# Reading a minibinder interface through its mutations

The target is an endospore appendages core domain-containing protein from Virgibacillus dokdonensis, possibly a single domain of it.

Target sequence: MSNSCLGSANSLATNTELMKTNVCHSIRHICDGTTPSTIFLSDAILGISGIFTVTNSSSSCTMNLSVIDANGTIAYSIPPQSSVAITADTLTSITYTCTGADPTAFCTGSFEASLYYCVDC

Starting minibinder, 89 residues: DIKFAAFKYKNENGNWVVKVIAGKRKATREEYYKLREELFERAKKIKVDPEVLAKFQDPKFEISDDPKYAEFEFSSEEAFELFWKELLQ

The two are predicted to dock like this:
Amino acid sequence: MSNSCLGSANSLATNTELMKTNVCHSIRHICDGTTPSTIFLSDAILGISGIFTVTNSSSSCTMNLSVIDANGTIAYSIPPQSSVAITADTLTSITYTCTGADPTAFCTGSFEASLYYCVDC
Amino acid sequence: DIKFAAFKYKNENGNWVVKVIAGKRKATREEYYKLREELFERAKKIKVDPEVLAKFQDPKFEISDDPKYAEFEFSSEEAFELFWKELLQ
């Protein structure tokens, strides 16, 4: 990727029943520590799995991720200027809050994902 | 209830898009239109100013070939935010 996530989603059939979806969008969210923002939602029966990266490019806020998949709820703390790459099995939600000393500041960053689902399985 | 997954992204025109994937099995075009109706009825139940409610009426809705997904493209960020909030309910 040359410089930025411009916001995109595309889907390619990898065979007659398996789909791959690439998603990319920017993050900007208030660092009030309490207001949640959801990046992704899905009913579990769809069986969506794959890998995604959340980047926190803010200078001062921590991004607190909650990821729910078949293995349960897992929390990730992404400090300023850091990223995390996560694999998920039957992903149902990705939600986050941002926390910082200045609750009027914004965490910024990106969400990038390669997700798979089967439409007739 | 139609089971679905939803993604959001901002397209090259600066408009928010919600991409939805419906059903455990390959959903039909009719099921995608039914999902559209269900999601919009949920969003319209939020008490809002009449001017805001009018902005819900027509995101561009396109269903893919064969179909594998559908997309809602919003020209109003306010309409997108209300729609996305309702998906989270």
């Amino acid at each position: 990727m040359s410089n930025s996530c411009l916001g995109s989603a595309n889907s390619l059939a990898t065979n007659t029943e398996l789909m791959k979806t690439n998603v990319c969008h920017s993050i900007r969210h208030i660092c009030d520590g309490t207001t949640p923002s959801t990046i992704f939602l899905s009913d579990a029966i769809l069986g969506i799995s794959g890998i995604f990266t959340v980047t926190n490019s803010s200078s001062s806020c921590t991004m607190n991720l909650s990821v729910i998949d078949a293995n349960g709820t897992i929390a990730y703390s992404i400090p300023p200027q850091s990223s995390v790459a996560i694999t998920a099995d039957t992903l149902t939600s990705i939600t986050y809050t941002c926390t910082g000393a200045d609750p009027t500041a914004f965490c910024t960053g990106s969400f990038e994902a390669s997700l798979y689902y089967c439409v007739d399985c | 209830d139609i089971k679905f997954a939803a993604f959001k992204y901002k397209n090259e025109n600066g408009n928010w898009v919600v991409k939805v994937i419906a059903g455990k099995r390959k959903a039909t075009r009719e099921e995608y239109y039914k999902l559209r109706e269900e999601l919009f009825e949920r969003a319209k139940k939020i008490k809002v100013d009449p001017e805001v409610l009018a902005k819900f009426q027509d995101p561009k809705f396109e269903i893919s070939d064969d179909p594998k997904y559908a997309e809602f493209e919003f020209s109003s960020e306010e309409a997108f935010e209300l729609f996305w909030k309702e998906l989270l309910q």

The site is mostly β-strand. The binder's first strand pairs through its backbone with target L41 and D43, while binder F7 rests on target T21, V23, F40 and L115. The binder's second strand reaches target Y117, and its third helix meets target T38 and L41.

All structures and binding changes here come from a computer model judging predicted interfaces, not from measurements. Each design is made from and compared with the parent, the best sequence up to that point.

## Design 1

Problem: What does D66Y, in a binder loop, do to predicted binding?

Solution: It underperforms in silico. D66 has no stable contact with the target, yet with tyrosine the model cannot place the binder reliably. The contacts do not explain this.

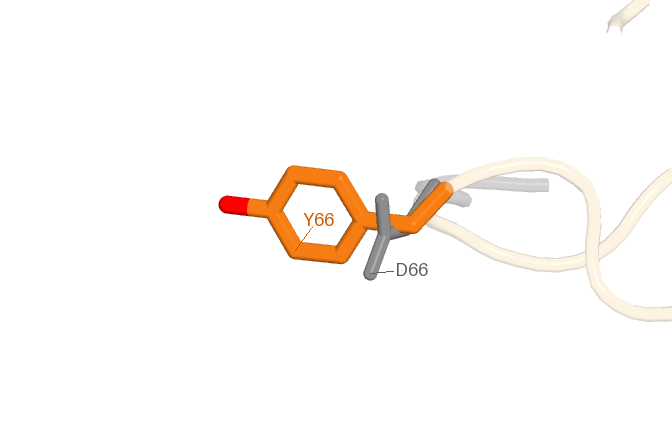
D66Y, with no target residue near enough to draw; close-ups show the old side chain in gray, the new one in orange and target residues in blue. Throughout, dashed lines are the polar contacts of just the one model drawn; some don't hold up in repeat predictions, and the text doesn't count them.

## Design 2

Problem: How does A6F, in the binder's first strand, fare?

Solution: The calculation disfavors it. A6 lies against target L41 and shares a backbone hydrogen bond with it, while the mutant has no dependable pose. A phenyl ring may crowd the closely paired strands.

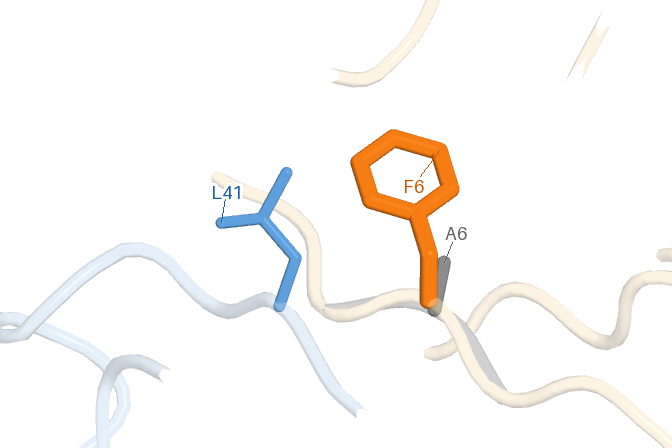
A6F with target L41.

## Design 3

Problem: Further along that strand, what follows from K10L?

Solution: This design comes out far behind in the prediction, with its placement unresolved. Binder K10 makes no lasting target contact, so no lost interaction accounts for the drop.

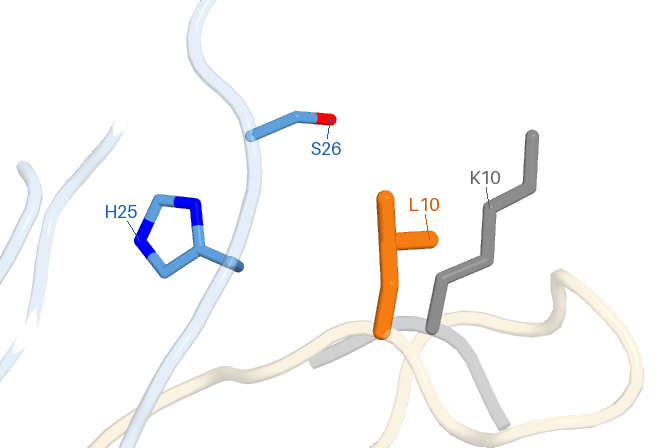
K10L with target H25 and S26.

## Design 4

Problem: What happens when G23K adds a side chain to a binder loop?

Solution: The mutation is disfavored by the calculation. Binder G23 only grazes target L46, and the lysine version finds no convincing fit. The loop may need glycine's small size or its backbone freedom.

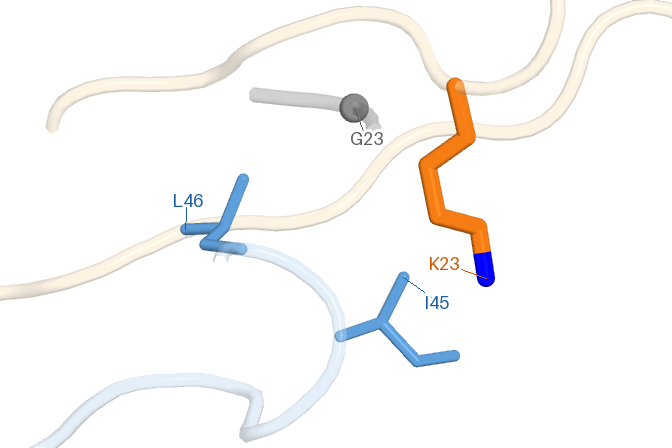
G23K with target I45 and L46.

## Design 5

Problem: Next door, how does K24G compare with the parent?

Solution: It underperforms badly in silico. Binder K24 brushes target I45, L46, C118 and V119; with glycine, the complex becomes uncertain. Lysine's long hydrocarbon stem may cover these nonpolar residues, or glycine may loosen the loop too much.

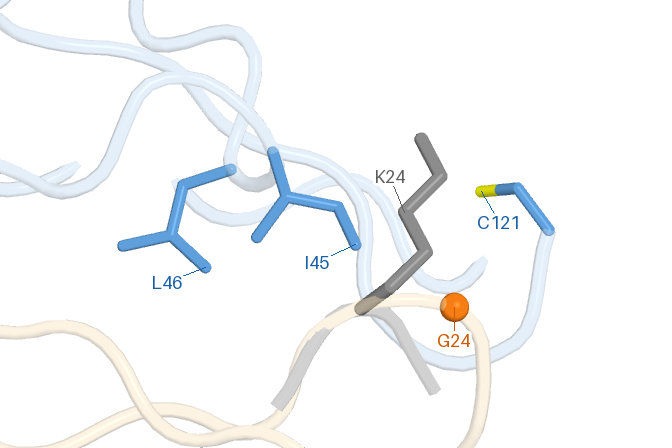
K24G with target I45, L46 and C121.

## Design 6

Problem: K8E reverses a charge in the binder's first strand. What is the effect?

Solution: The calculation strongly disfavors it. K8 rests against target H25, whereas E8 yields no trustworthy arrangement. A carboxylate is costly to shield from water and may be ill suited to this part of the interface.

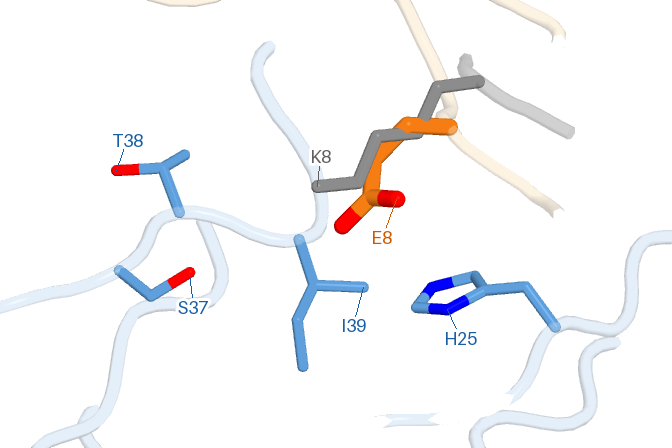
K8E with target H25, S37, T38 and I39.

## Design 7

Problem: Where does Y9L, in the same strand, leave the design?

Solution: It comes out behind in the prediction. Binder Y9 lies on target G7, and the leucine variant has no well-defined pose. A flat ring may cover this surface better than a shorter, branched side chain.

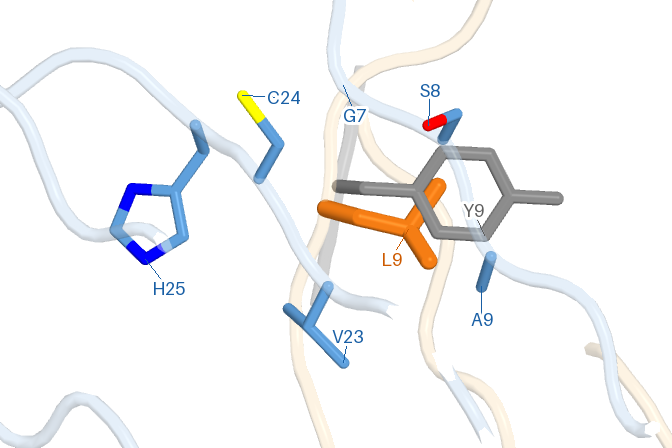
Y9L with target G7, S8, A9, V23, C24 and H25.

## Design 8

Problem: I21V shortens a side chain in the binder's second strand. How does it perform?

Solution: It underperforms by a wide margin in silico. Binder I21 presses on target Y117, and with valine the model loses confidence in the complex. The extra carbon of isoleucine may be needed to reach the ring.

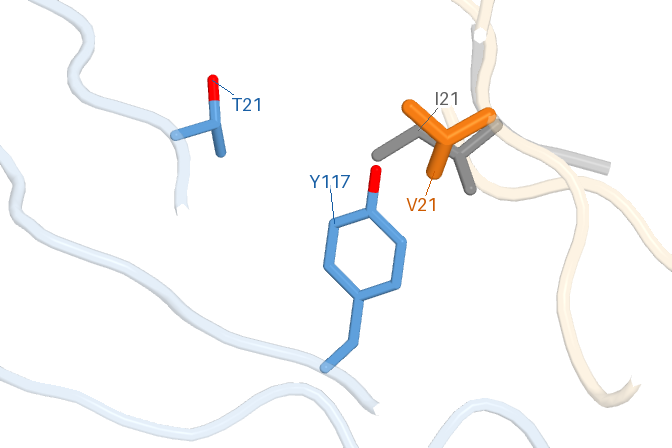
I21V with target T21 and Y117.

## Design 9

Problem: What does L87W do in the binder's third helix?

Solution: This mutation is heavily disfavored by the calculation. L87 makes only glancing contact with target L41, and no reliable pose emerges for W87. The large indole ring may not fit between the helix and its surroundings.

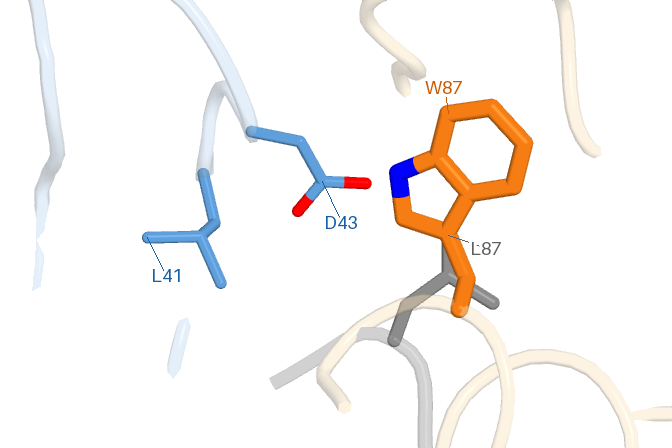
L87W with target L41 and D43.

## Design 10

Problem: K3R keeps the positive charge near the binder's N-terminus. How does it compare?

Solution: Arginine comes out behind in the prediction, and the binding geometry is left in doubt. K3 lies against target D43 and I45. Since the charge is unchanged, lysine's slimmer shape may be what suits this spot.

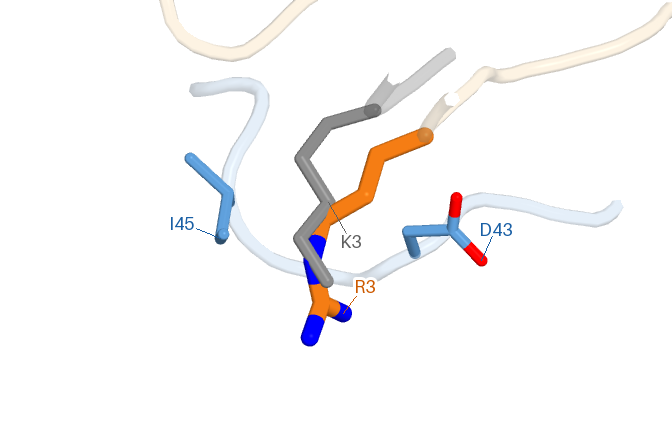
K3R with target D43 and I45.

## Design 11

Problem: What is the result of A5F in the binder's first strand?

Solution: The design falls far behind in the prediction. A5 sits against target S42, but F5 gives no credible complex. A gap that suits a methyl group probably cannot take a ring without pushing the strands apart.

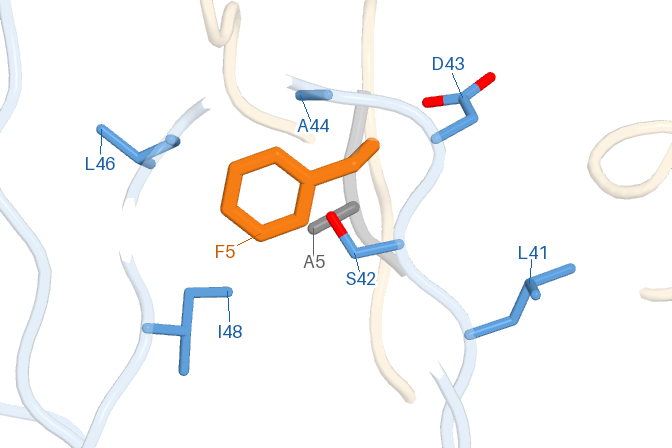
A5F with target L41, S42, D43, A44, L46 and I48.

## Design 12

Problem: How does the binder's second strand respond to K19P?

Solution: The mutant underperforms severely in silico and cannot be positioned with confidence. Binder K19 touches target A9 and T21 only lightly. Proline lacks a backbone NH and fits poorly within β-sheets, so a distorted strand is a plausible cause.

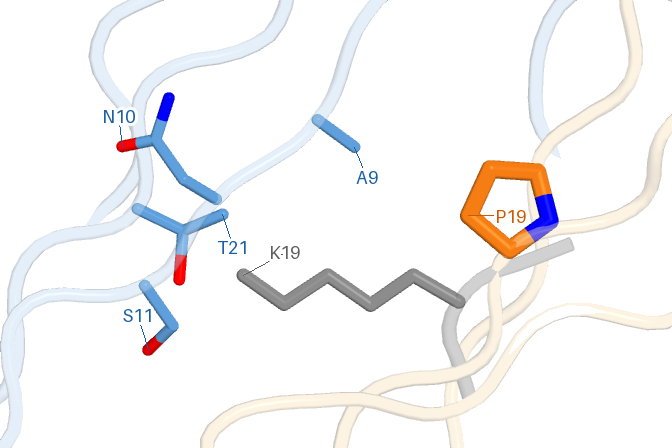
K19P with target A9, N10, S11 and T21.

## Design 13

Problem: F4D replaces a ring with an acid in the binder's first strand. What follows?

Solution: It is strongly disfavored by the calculation. F4 leans on target L41 and hydrogen-bonds through its backbone to target D43; the mutant has no settled pose. Aspartate is a poor strand former and may also be repelled by D43.

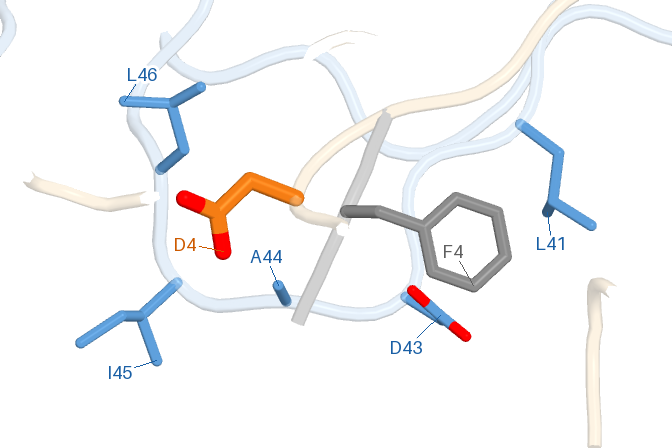
F4D with target L41, D43, A44, I45 and L46.

## Design 14

Problem: What does L88F do at the end of the binder's third helix?

Solution: It outperforms the parent in silico. L88 contacts target T38 and L41, while F88 keeps only L41. Elsewhere, binder K8 gains a hydrogen bond to the backbone of target T38, binder A5 reaches target I48, and binder K68 meets target A13. Binder F4 and A6 no longer pack against L41.

The ring seems to reseat the binder, so the benefit may arise away from the mutation itself. L88F is carried forward in the new parent.

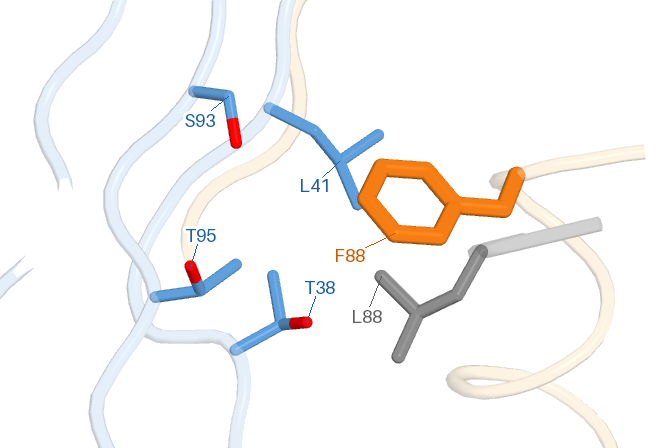
L88F with target T38, L41, S93 and T95.

## Design 15

Problem: How does G23P, in a binder loop, fare in this parent?

Solution: It comes out far behind in the prediction. G23 just skims target L46, and the proline version has no clear placement. Together with G23K, this suggests that the loop relies on glycine's compactness or flexibility.

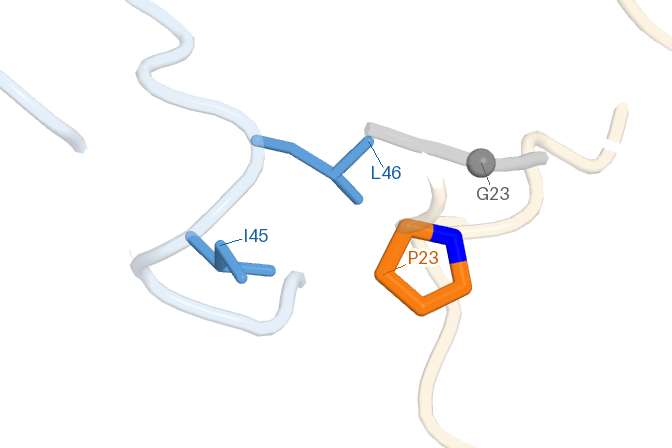
G23P with target I45 and L46.

## Design 16

Problem: In another binder loop, what is the effect of Y69I?

Solution: The calculation disfavors it sharply. Y69 rests on target S11, while isoleucine leaves the pose undetermined. The shorter, β-branched side chain may lose that reach or reshape the loop.

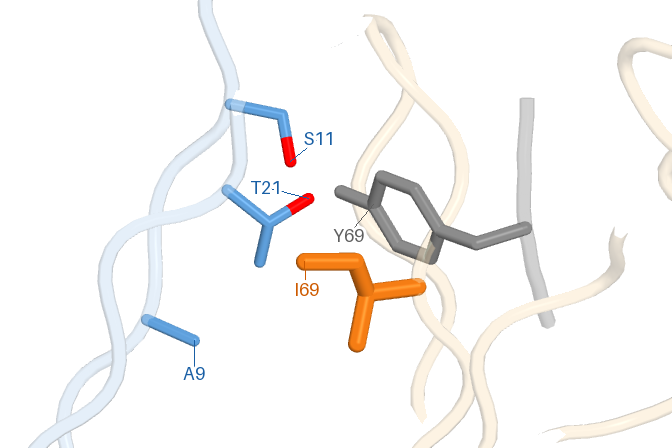
Y69I with target A9, S11 and T21.

## Design 17

Problem: What does D66Y do alongside F88?

Solution: It underperforms greatly in silico. Once more, binder D66 has no persistent target contact and the tyrosine variant has no reliable pose. Aspartate may support the loop's own shape, but the contacts offer no explanation.

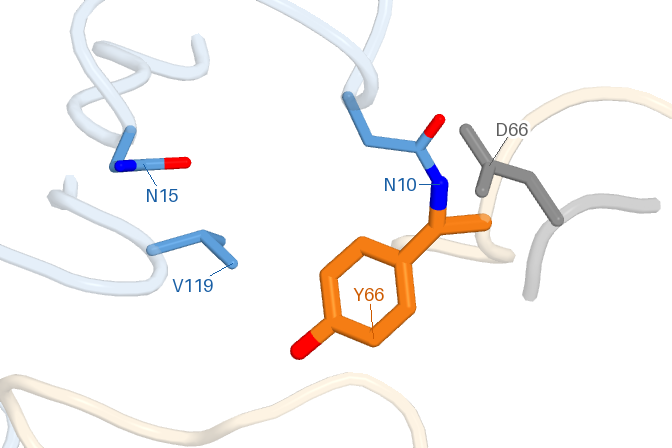
D66Y with target N10, N15 and V119.

## Design 18

Problem: How does L87F, in the binder's third helix, compare with the parent?

Solution: It lands far behind in the prediction. L87 only brushes target L41, and the model cannot settle on a complex for F87. As with L87W, an aromatic ring appears to fit poorly here, although the neighboring position accepts one.

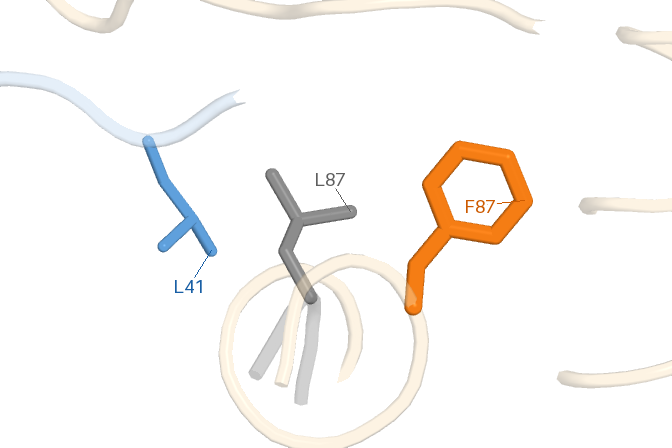
L87F with target L41.

## Design 19

Problem: K8L removes a charge from the binder's first strand. What is the outcome?

Solution: It is strongly favored by the calculation. In the parent, K8 lies on target H25 and hydrogen-bonds to the backbone of target T38. L8 instead packs against T38 and forms a backbone-to-backbone hydrogen bond with target I39, extending the strand pairing.

Nearby, binder A5 trades target I48 for F40, binder F7 adds target F111, and binder Y9 moves from target G7 to H25. Binder F4 loses a hydrogen bond to target D43 but keeps its backbone pairing there. Given the K8E result, a nonpolar side chain seems to let this strand settle better than either charge does. K8L is kept.

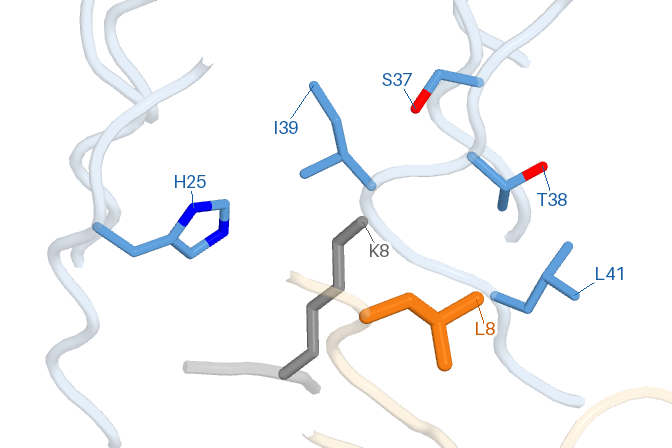
K8L with target H25, S37, T38, I39 and L41.

## What this target wants from a binder

The best design combines K8L and L88F. It comes out far ahead of the start in the prediction, and its interface is modelled with confidence.

Final sequence: DIKFAAFLYKNENGNWVVKVIAGKRKATREEYYKLREELFERAKKIKVDPEVLAKFQDPKFEISDDPKYAEFEFSSEEAFELFWKELFQ

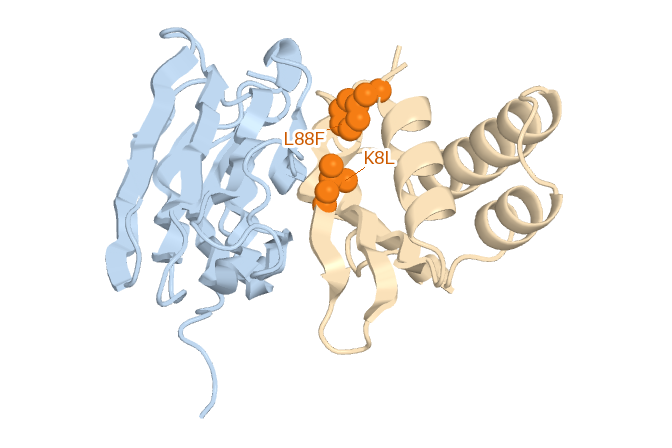
The final complex, with the target in pale blue, the binder in pale orange and the side chains that differ from the start as orange spheres.

The predictions favor a binder strand paired along the target's backbone, with binder F4, A6 and L8 bonded to target D43, L41 and I39, respectively. They favor small side chains at binder positions 5 and 6 and leucine at 8. Binder F7, which is not varied here, fills the nonpolar patch of target T21, V23, F40, F111 and L115, while binder Y9 covers target H25.

Around this strand, the modelled interface uses binder I21 against target Y117, and the rings of binder W84 and F88 against target L41. Binder lysines line the edges: K3 at target D43 and I45, K24 at target I45, K68 at target N10 and M19, and K26 in a salt bridge with target E17.

In the binder, the predictions argue against rings at 5, 6 or 87, acids at 4 or 8, arginine at 3, proline at 19, and trimming Y9, I21, K24 or Y69. They also favor keeping K10, G23 and D66, despite little or no target contact. Because the disfavored designs lack reliable poses, the reasons for these preferences remain inferences.